# A minibinder against a bacterial glutaredoxin domain-containing protein

Our target was a bacterial glutaredoxin domain-containing protein.

Target sequence: MNANHELALYYRPTCPFCIKVLDFIDRKSVTIPLIDISLDRDAAATLIEVGGKQQVPCLFIDGKPLYESSDIISWIDEHLCR

Starting minibinder: GLSLLELMKEQARRLRKLRKFRAHYYKMITIIQYLENGESERAKRAFLEFAGLVLEALEKEAKSNSSEVEEAIEHLRRIRNVVKAEQ

Modelled complex:
Amino acid sequence: MNANHELALYYRPTCPFCIKVLDFIDRKSVTIPLIDISLDRDAAATLIEVGGKQQVPCLFIDGKPLYESSDIISWIDEHLCR
Amino acid sequence: GLSLLELMKEQARRLRKLRKFRAHYYKMITIIQYLENGESERAKRAFLEFAGLVLEALEKEAKSNSSEVEEAIEHLRRIRNVVKAEQ
Repeated sequence: MNANHELALYYRPTCPFCIKVLDFIDRKSVTIPLIDISLDRDAAATLIEVGGKQQVPCLFIDGKPLYESSDIISWIDEHLCR
Repeated sequence: GLSLLELMKEQARRLRKLRKFRAHYYKMITIIQYLENGESERAKRAFLEFAGLVLEALEKEAKSNSSEVEEAIEHLRRIRNVVKAEQ
């Protein structure tokens, strides 16, 4: 489990890169809090204001944004799967 | 019976088996997280919006006579009835 970090994965169900990240964590049986920005307008605003752009997927790690699906997958693999 | 949470988890398991429905599966997982976090009214609102859209997609897919799709439709309608009765 990810007890050492506060995590939130911001995503949109229609985004193929988001599905790539979600399929990875599903395959690895990793649980990360999911934020669907199509359901949560406040979360979409937070993504812009704190993350700097309304781009998904975005993994917030202790309040700091990590973009790019490949970087997100690498971080999850290194910190939650090993 | 089963609780709303268990009914929604069962629906997620059914959607997970349908490869064309990965996006719907993850939206269902997000709705389940609302329930697990005690946000019951938020989960119900999101589910009702979700159910209408996903039923249309499942019904189009059911023309292939897949029993898994038909079961997912029936189970989704059961959940929708439960949620509406709790309103």

All structures and binding outcomes here were computed predictions, not measurements.

## The surface around target Pro13, Asp36 and Leu39

In the first trial, Lys27Tyr/Tyr34Ile, swapped into helix 2 of the starting binder, greatly impaired predicted binding. Lys27 had packed against target Leu39, which Tyr34 only grazed. The variant had no reliable placement on the target, so we had no new contacts to explain the loss, and the starting design stayed.

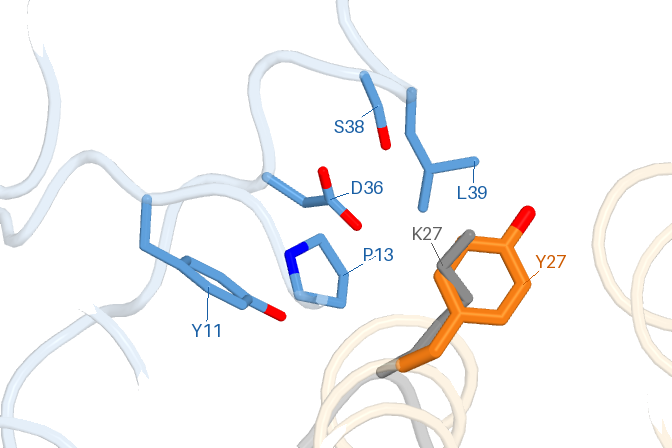
Lys27Tyr near target Tyr11, Pro13, Asp36 and Leu39, with the old side chain gray, the new one orange and target residues blue. Throughout, dashed lines are the polar contacts of just the one model drawn; some don't hold up in repeat predictions, and the text doesn't count them.

Following Lys27Gln/Phe50Val in the second trial, the complex showed improved predicted binding. Gln27 left target Leu39 to pack against Pro13 and hydrogen-bond to Asp36, a natural partner for its amide. On helix 3, Phe50 had made no consistent contact, but Val50 now rested against target Leu39. Binder Thr30 also gained packing on target Leu34. Either replacement could have driven the gain, and both were carried forward.

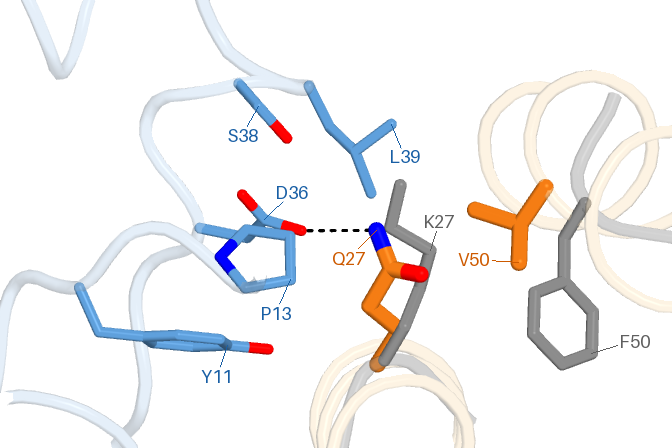
Lys27Gln/Phe50Val beside target Tyr11, Pro13, Asp36 and Leu39.

In the third trial, Gln27Ile/Gln33Tyr, within helix 2, strongly disfavored modelled binding. Gln27 had bonded to target Asp36, while Gln33 had hydrogen-bonded to the target backbone at Ile32 and Leu34 and packed against Pro33 and Leu34. No trustworthy arrangement emerged for the variant. Isoleucine offered no polar side chain and tyrosine had a very different reach, so losing the two amides plausibly loosened the helix.

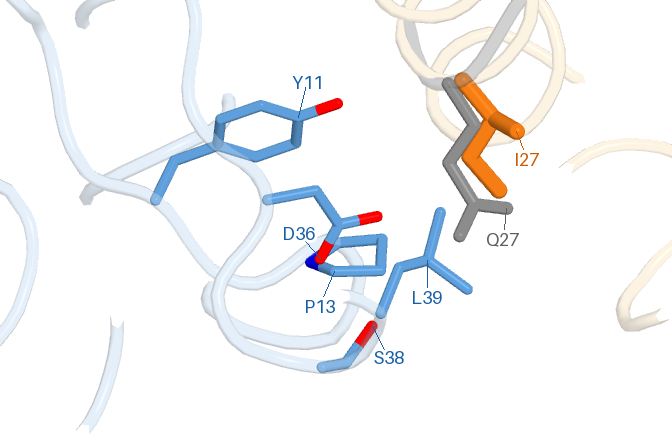
Gln27Ile, overlaid on the earlier design's pose, near target Tyr11, Pro13 and Asp36.

## Helix 2 against target Tyr11 and the acidic helix

Introduced into the best design so far, the fourth trial's Arg22Trp/Gln27His sharply reduced predicted binding. Binder Arg22 had formed a salt bridge with Asp23 on the target's helix, something tryptophan could not do. Histidine may also have fitted less well than glutamine between target Pro13 and Asp36. With the binder's position uncertain, both explanations remained inferences.

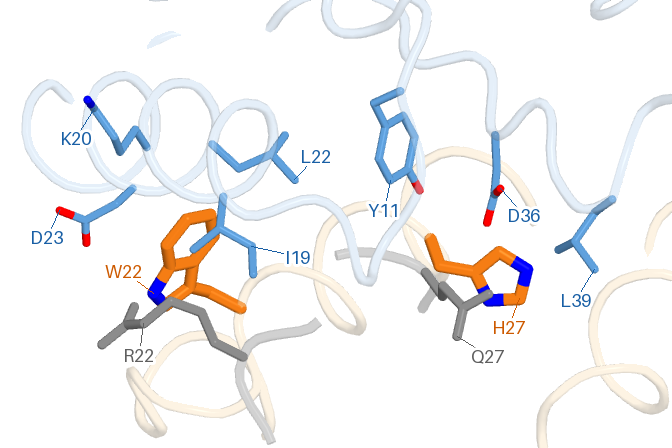
Arg22Trp/Gln27His with target Tyr11, Ile19, Asp23 and Asp36.

After Ala23Phe/Tyr25Asn/Tyr26Val, the fifth trial, computed binding was far weaker. Consider what these helix 2 residues had been doing. Ala23 had packed against target Pro13, and Tyr25 had leaned on and hydrogen-bonded to target Asp26. Tyr26 had nestled among target Ile19, Leu22, Asp23 and Asp26, with hydrogen bonds to Tyr11, Leu22 and Asp23. Valine was probably too short to fill that space, but the variant found no dependable pose, and I could not single out one replacement.

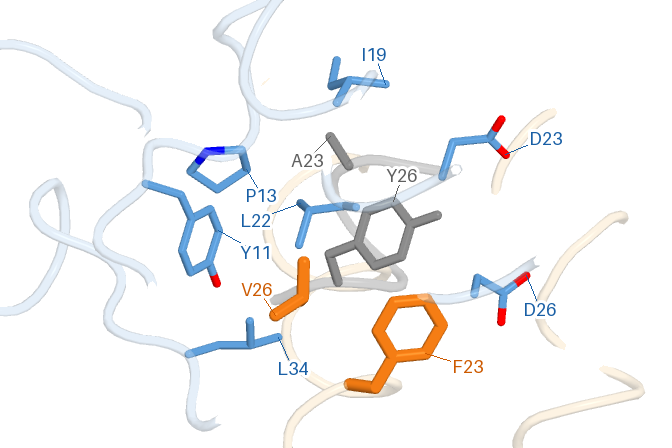
Ala23Phe/Tyr26Val among target Tyr11, Pro13, Ile19, Leu22 and Asp23.

In the sixth trial, Ala23Gly/Val54Trp/Asn65Gly favored binding in the prediction. Where Ala23 had pressed on target Pro13, glycine only brushed Pro13 and Ile19, and binder Gln27 gained a backbone hydrogen bond with target Tyr11. Perhaps removing the methyl group let the helix settle closer. Position 54 in helix 3 and position 65 in a loop had no lasting target contact before or after, though they could have acted through the fold. All three replacements joined the best design so far.

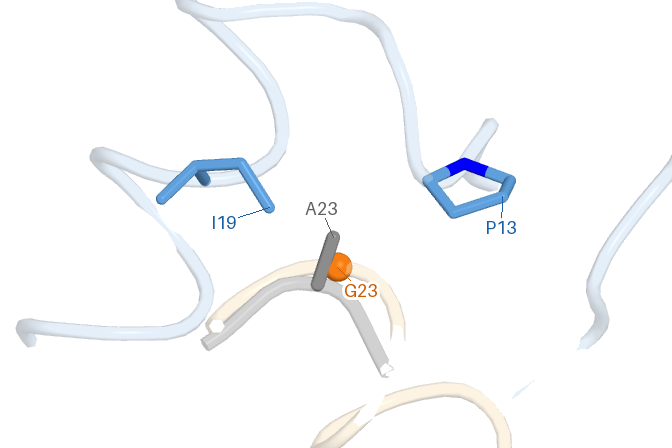
Ala23Gly next to target Pro13 and Ile19.

Placed in that new design, the seventh trial's Tyr26Phe/Gln27Asn/Tyr34Lys impaired predicted binding. Phe26 kept the backbone bond with target Tyr11, but lost the hydrogen bonds to Leu22 and Asp23 and the packing on Tyr11 and Ile19. Asn27 still reached target Tyr11, Pro13 and Asp36, and position 34 traded a glancing contact with target Leu39 for one with Asp40. Binder Val50, whose packing on target Leu39 had lapsed, regained it, while Arg42 lost its salt bridge to target Asp40. The missing hydroxyl at position 26 was a likely contributor, though it was never tested alone.

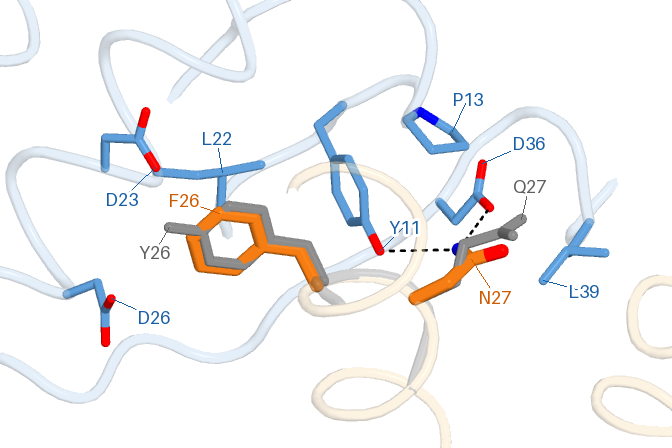
Tyr26Phe/Gln27Asn with target Tyr11, Pro13, Leu22, Asp23 and Asp36.

Following Tyr25Asn/Tyr26Val/Gln33Gly in the eighth trial, the complex showed severely impaired modelled binding. Gone were the two tyrosines that had engaged the target's helix, along with the glutamine that had held the target backbone at Ile32 and Leu34. The binder could not be placed with any certainty, presumably because helix 2 had lost its hold in two places at once.

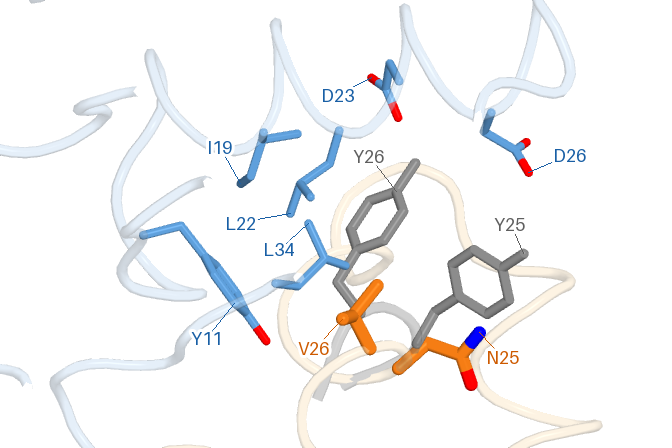
Tyr25Asn/Tyr26Val facing target Tyr11, Leu22, Asp23 and Asp26.

The ninth trial's Gly23Ala/Tyr25Arg/Gln27Arg, all within helix 2, disfavored predicted binding. Yet the new contacts looked attractive. Arg25 turned a hydrogen bond with target Asp26 into a salt bridge, and Arg27 did the same at target Asp36, also bonding to Ser38 and packing on Pro13 and Leu39. Ala23, like glycine, hardly touched the target.

Now look at the cost. Position 27 lost its backbone bond with target Tyr11, and binder Tyr26 lost its packing on Tyr11 and its bond to the Leu22 backbone. Binder Arg22 gained packing on target Asp23 but gave up its bridge to Asp26. My reading was that the added charge pairs did not repay a poorer fit around Tyr11.

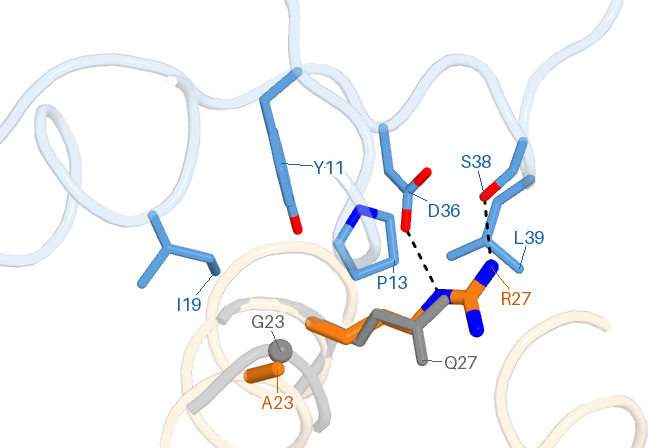
Gly23Ala/Gln27Arg near target Tyr11, Pro13, Asp36, Ser38 and Leu39.

## Helices 2 and 3 beside the target's strand and loop

Swapped into the best design so far, the tenth trial's Glu49Lys/Leu53Glu/Glu86Gln left predicted binding about the same. On helix 3, Glu49 had only skimmed target Leu39, whereas Lys49 packed against it and hydrogen-bonded to the Ser38 backbone. Position 53 on that helix and position 86 on helix 4 had no stable target contact in either form. The extra contacts brought no clear benefit, and the replacements were not kept.

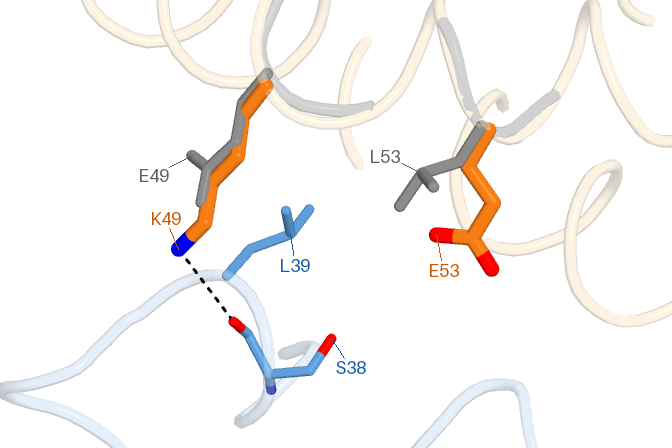
Glu49Lys/Leu53Glu with target Ser38 and Leu39.

After Tyr26Thr/Ile29Leu/Glu49Arg in the eleventh trial, computed binding fell steeply. Ile29 had packed against target Leu34, and Glu49 had been marginal, but Tyr26 had tied target Tyr11 to the acidic helix. No credible pose remained to inspect. I suspected the small threonine most, although reshaping the contact with Leu34 could also have mattered.

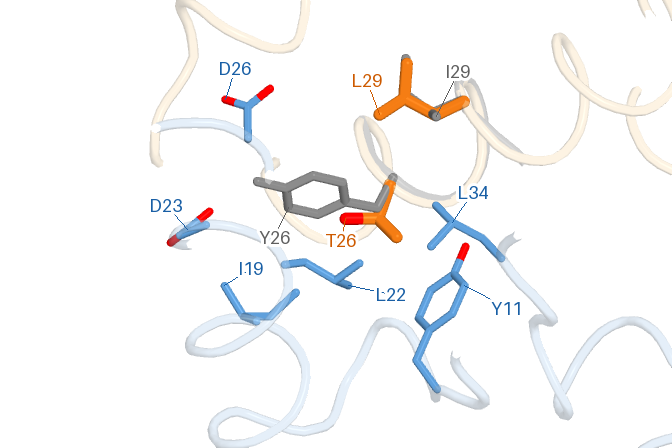
Tyr26Thr/Ile29Leu, overlaid on the earlier design's pose, near target Tyr11, Leu22, Asp23 and Leu34.

## The salt bridges and their neighbors

In the twelfth trial, Arg22Tyr/Gln33Val, at opposite ends of the contact stretch of helix 2, heavily disfavored predicted binding. Arg22 had bridged target Asp23 and Asp26, and Gln33 had bonded to the target backbone at Ile32 and Leu34. Tyrosine lacked the charge and valine lacked the amide, which may be why no well-defined complex emerged.

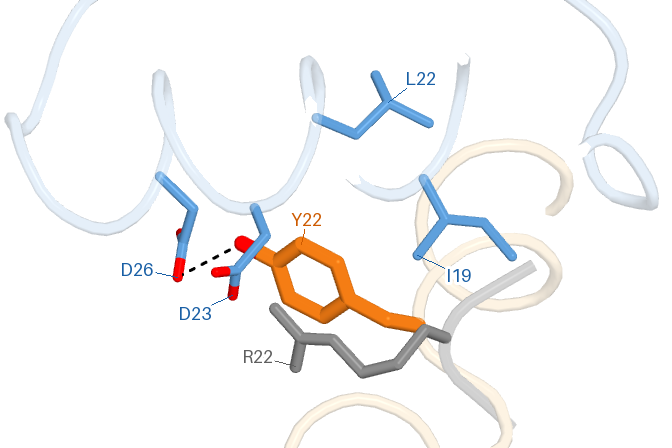
Arg22Tyr opposite target Ile19, Leu22, Asp23 and Asp26.

Put into the best design so far, the thirteenth trial's Arg22Lys/Gly23Trp greatly weakened modelled binding. This time we had contacts to read. Lys22 packed on target Asp23 and kept that salt bridge, but not the one to Asp26. Trp23 packed against target Pro13, which glycine had merely brushed. Binder Gln27 lost Pro13 and its backbone bond with Tyr11, picking up target Leu39, and Tyr26 lost its packing on Tyr11. The bulky indole may have wedged the helix away, with the lost bridge adding to the cost.

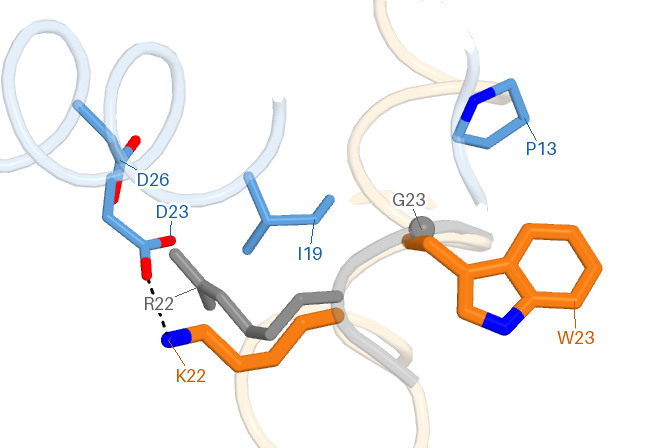
Arg22Lys/Gly23Trp beside target Pro13, Ile19, Asp23 and Asp26.

Following Gln27Trp/Arg42Lys in the fourteenth trial, the complex showed much poorer predicted binding. Gln27 had fitted among target Tyr11, Pro13 and Asp36, while Arg42 on helix 3 had paired with target Asp40. The variant's placement was unresolved. Since lysine preserved the charge, crowding by tryptophan seemed the likelier cause.

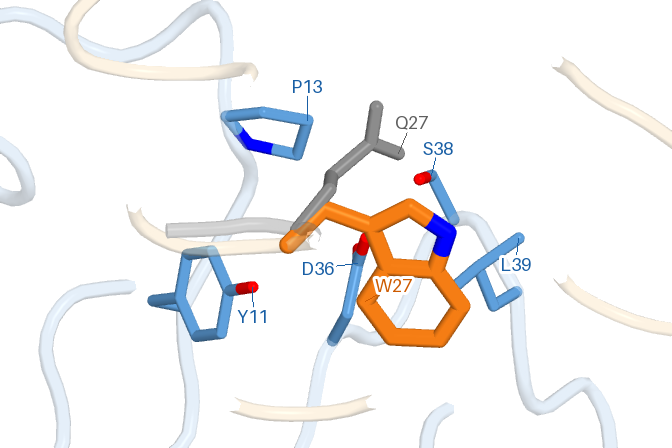
Gln27Trp, overlaid on the earlier design's pose, among target Tyr11, Pro13, Asp36 and Leu39.

The fifteenth trial's Gly23Met/Tyr25Gln/Tyr26Arg, within helix 2, strongly disfavored computed binding. Methionine added bulk where glycine had sat close to target Pro13 and Ile19, and both tyrosines facing the target's helix were removed. Arginine might have suited the nearby aspartates, but it was probably a poor substitute for a ring against Ile19 and Leu22. There was no reliable pose with which to check.

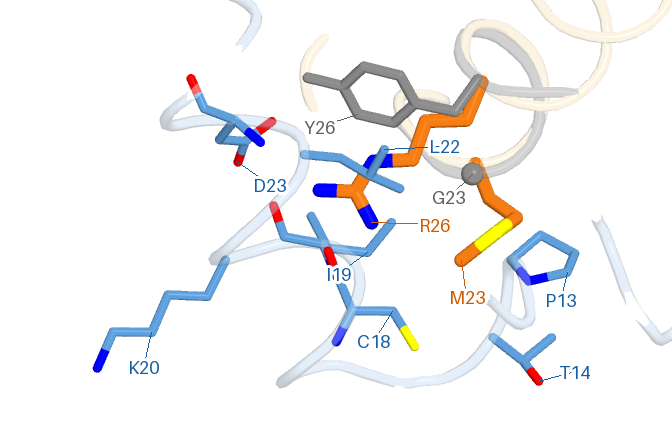
Gly23Met/Tyr26Arg, overlaid on the earlier design's pose, near target Pro13, Ile19, Leu22 and Asp23.

Swapped into the best design so far, the sixteenth trial's Asn37Lys/Arg42Lys did not appreciably alter predicted binding. Position 37 on helix 2 made no persistent contact either way. Lys42 kept the salt bridge to target Asp40, and binder Val50 picked up packing on Leu39. The pair was not carried forward, but the tolerance of Lys42 pointed back to Trp27 as the trouble in the fourteenth trial.

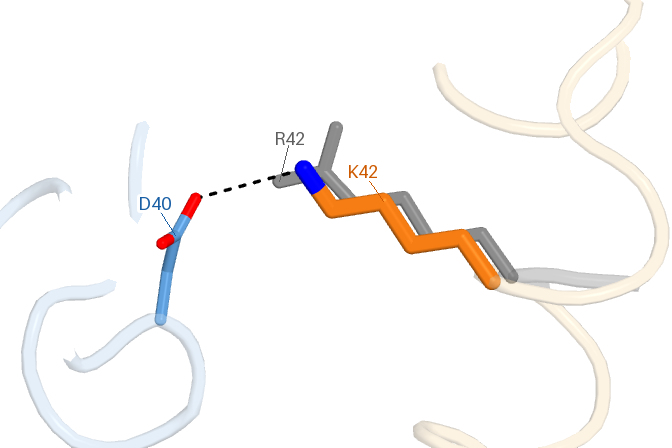
Arg42Lys next to target Asp40.

## The interface as a whole

The best design overall came from the sixth trial. It carried Ala23Gly/Lys27Gln/Phe50Val/Val54Trp/Asn65Gly, had a confidently modelled interface, and was predicted to bind far better than the start.

Final sequence: GLSLLELMKEQARRLRKLRKFRGHYYQMITIIQYLENGESERAKRAFLEVAGLWLEALEKEAKSGSSEVEEAIEHLRRIRNVVKAEQ

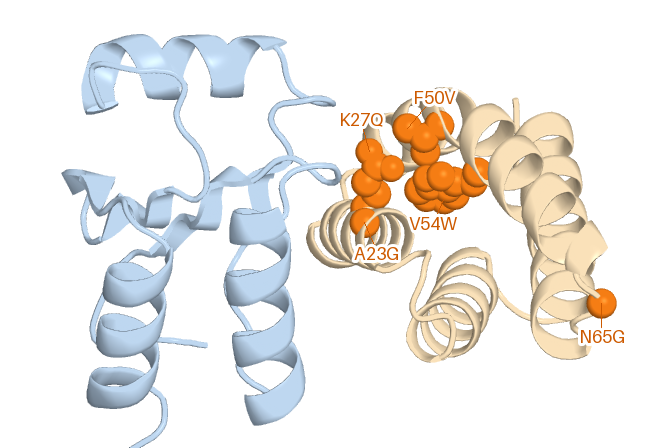
The whole final complex, with the target pale blue, the binder pale orange and side chains that differ from the start as orange spheres.

So what did this target want from a binder? The predictions favored an interface carried by helix 2, centered on a tyrosine at position 26 whose ring and hydroxyl suited the site formed by target Tyr11, Ile19, Leu22 and Asp23. They favored very little bulk at position 23, and glutamine at 27 to meet target Tyr11, Pro13 and Asp36. Farther along, binder Ile29 and Thr30 covered target Leu34, Thr30 bonded to Tyr11, and the Gln33 amide held the target backbone.

Around that core, the favored design met target Asp23 with Arg22, and Asp26 with Arg16, Arg22 and a hydrogen bond from Tyr25. Either arginine or lysine at 42 served target Asp40. Because replacements always came in groups, these preferences remained inferences. Taken together, the predictions argued against large residues at 23, aromatic or branched hydrophobic ones at 27, giving up Arg22, Tyr26 or Gln33, and adding salt bridges at the expense of the close fit around target Tyr11.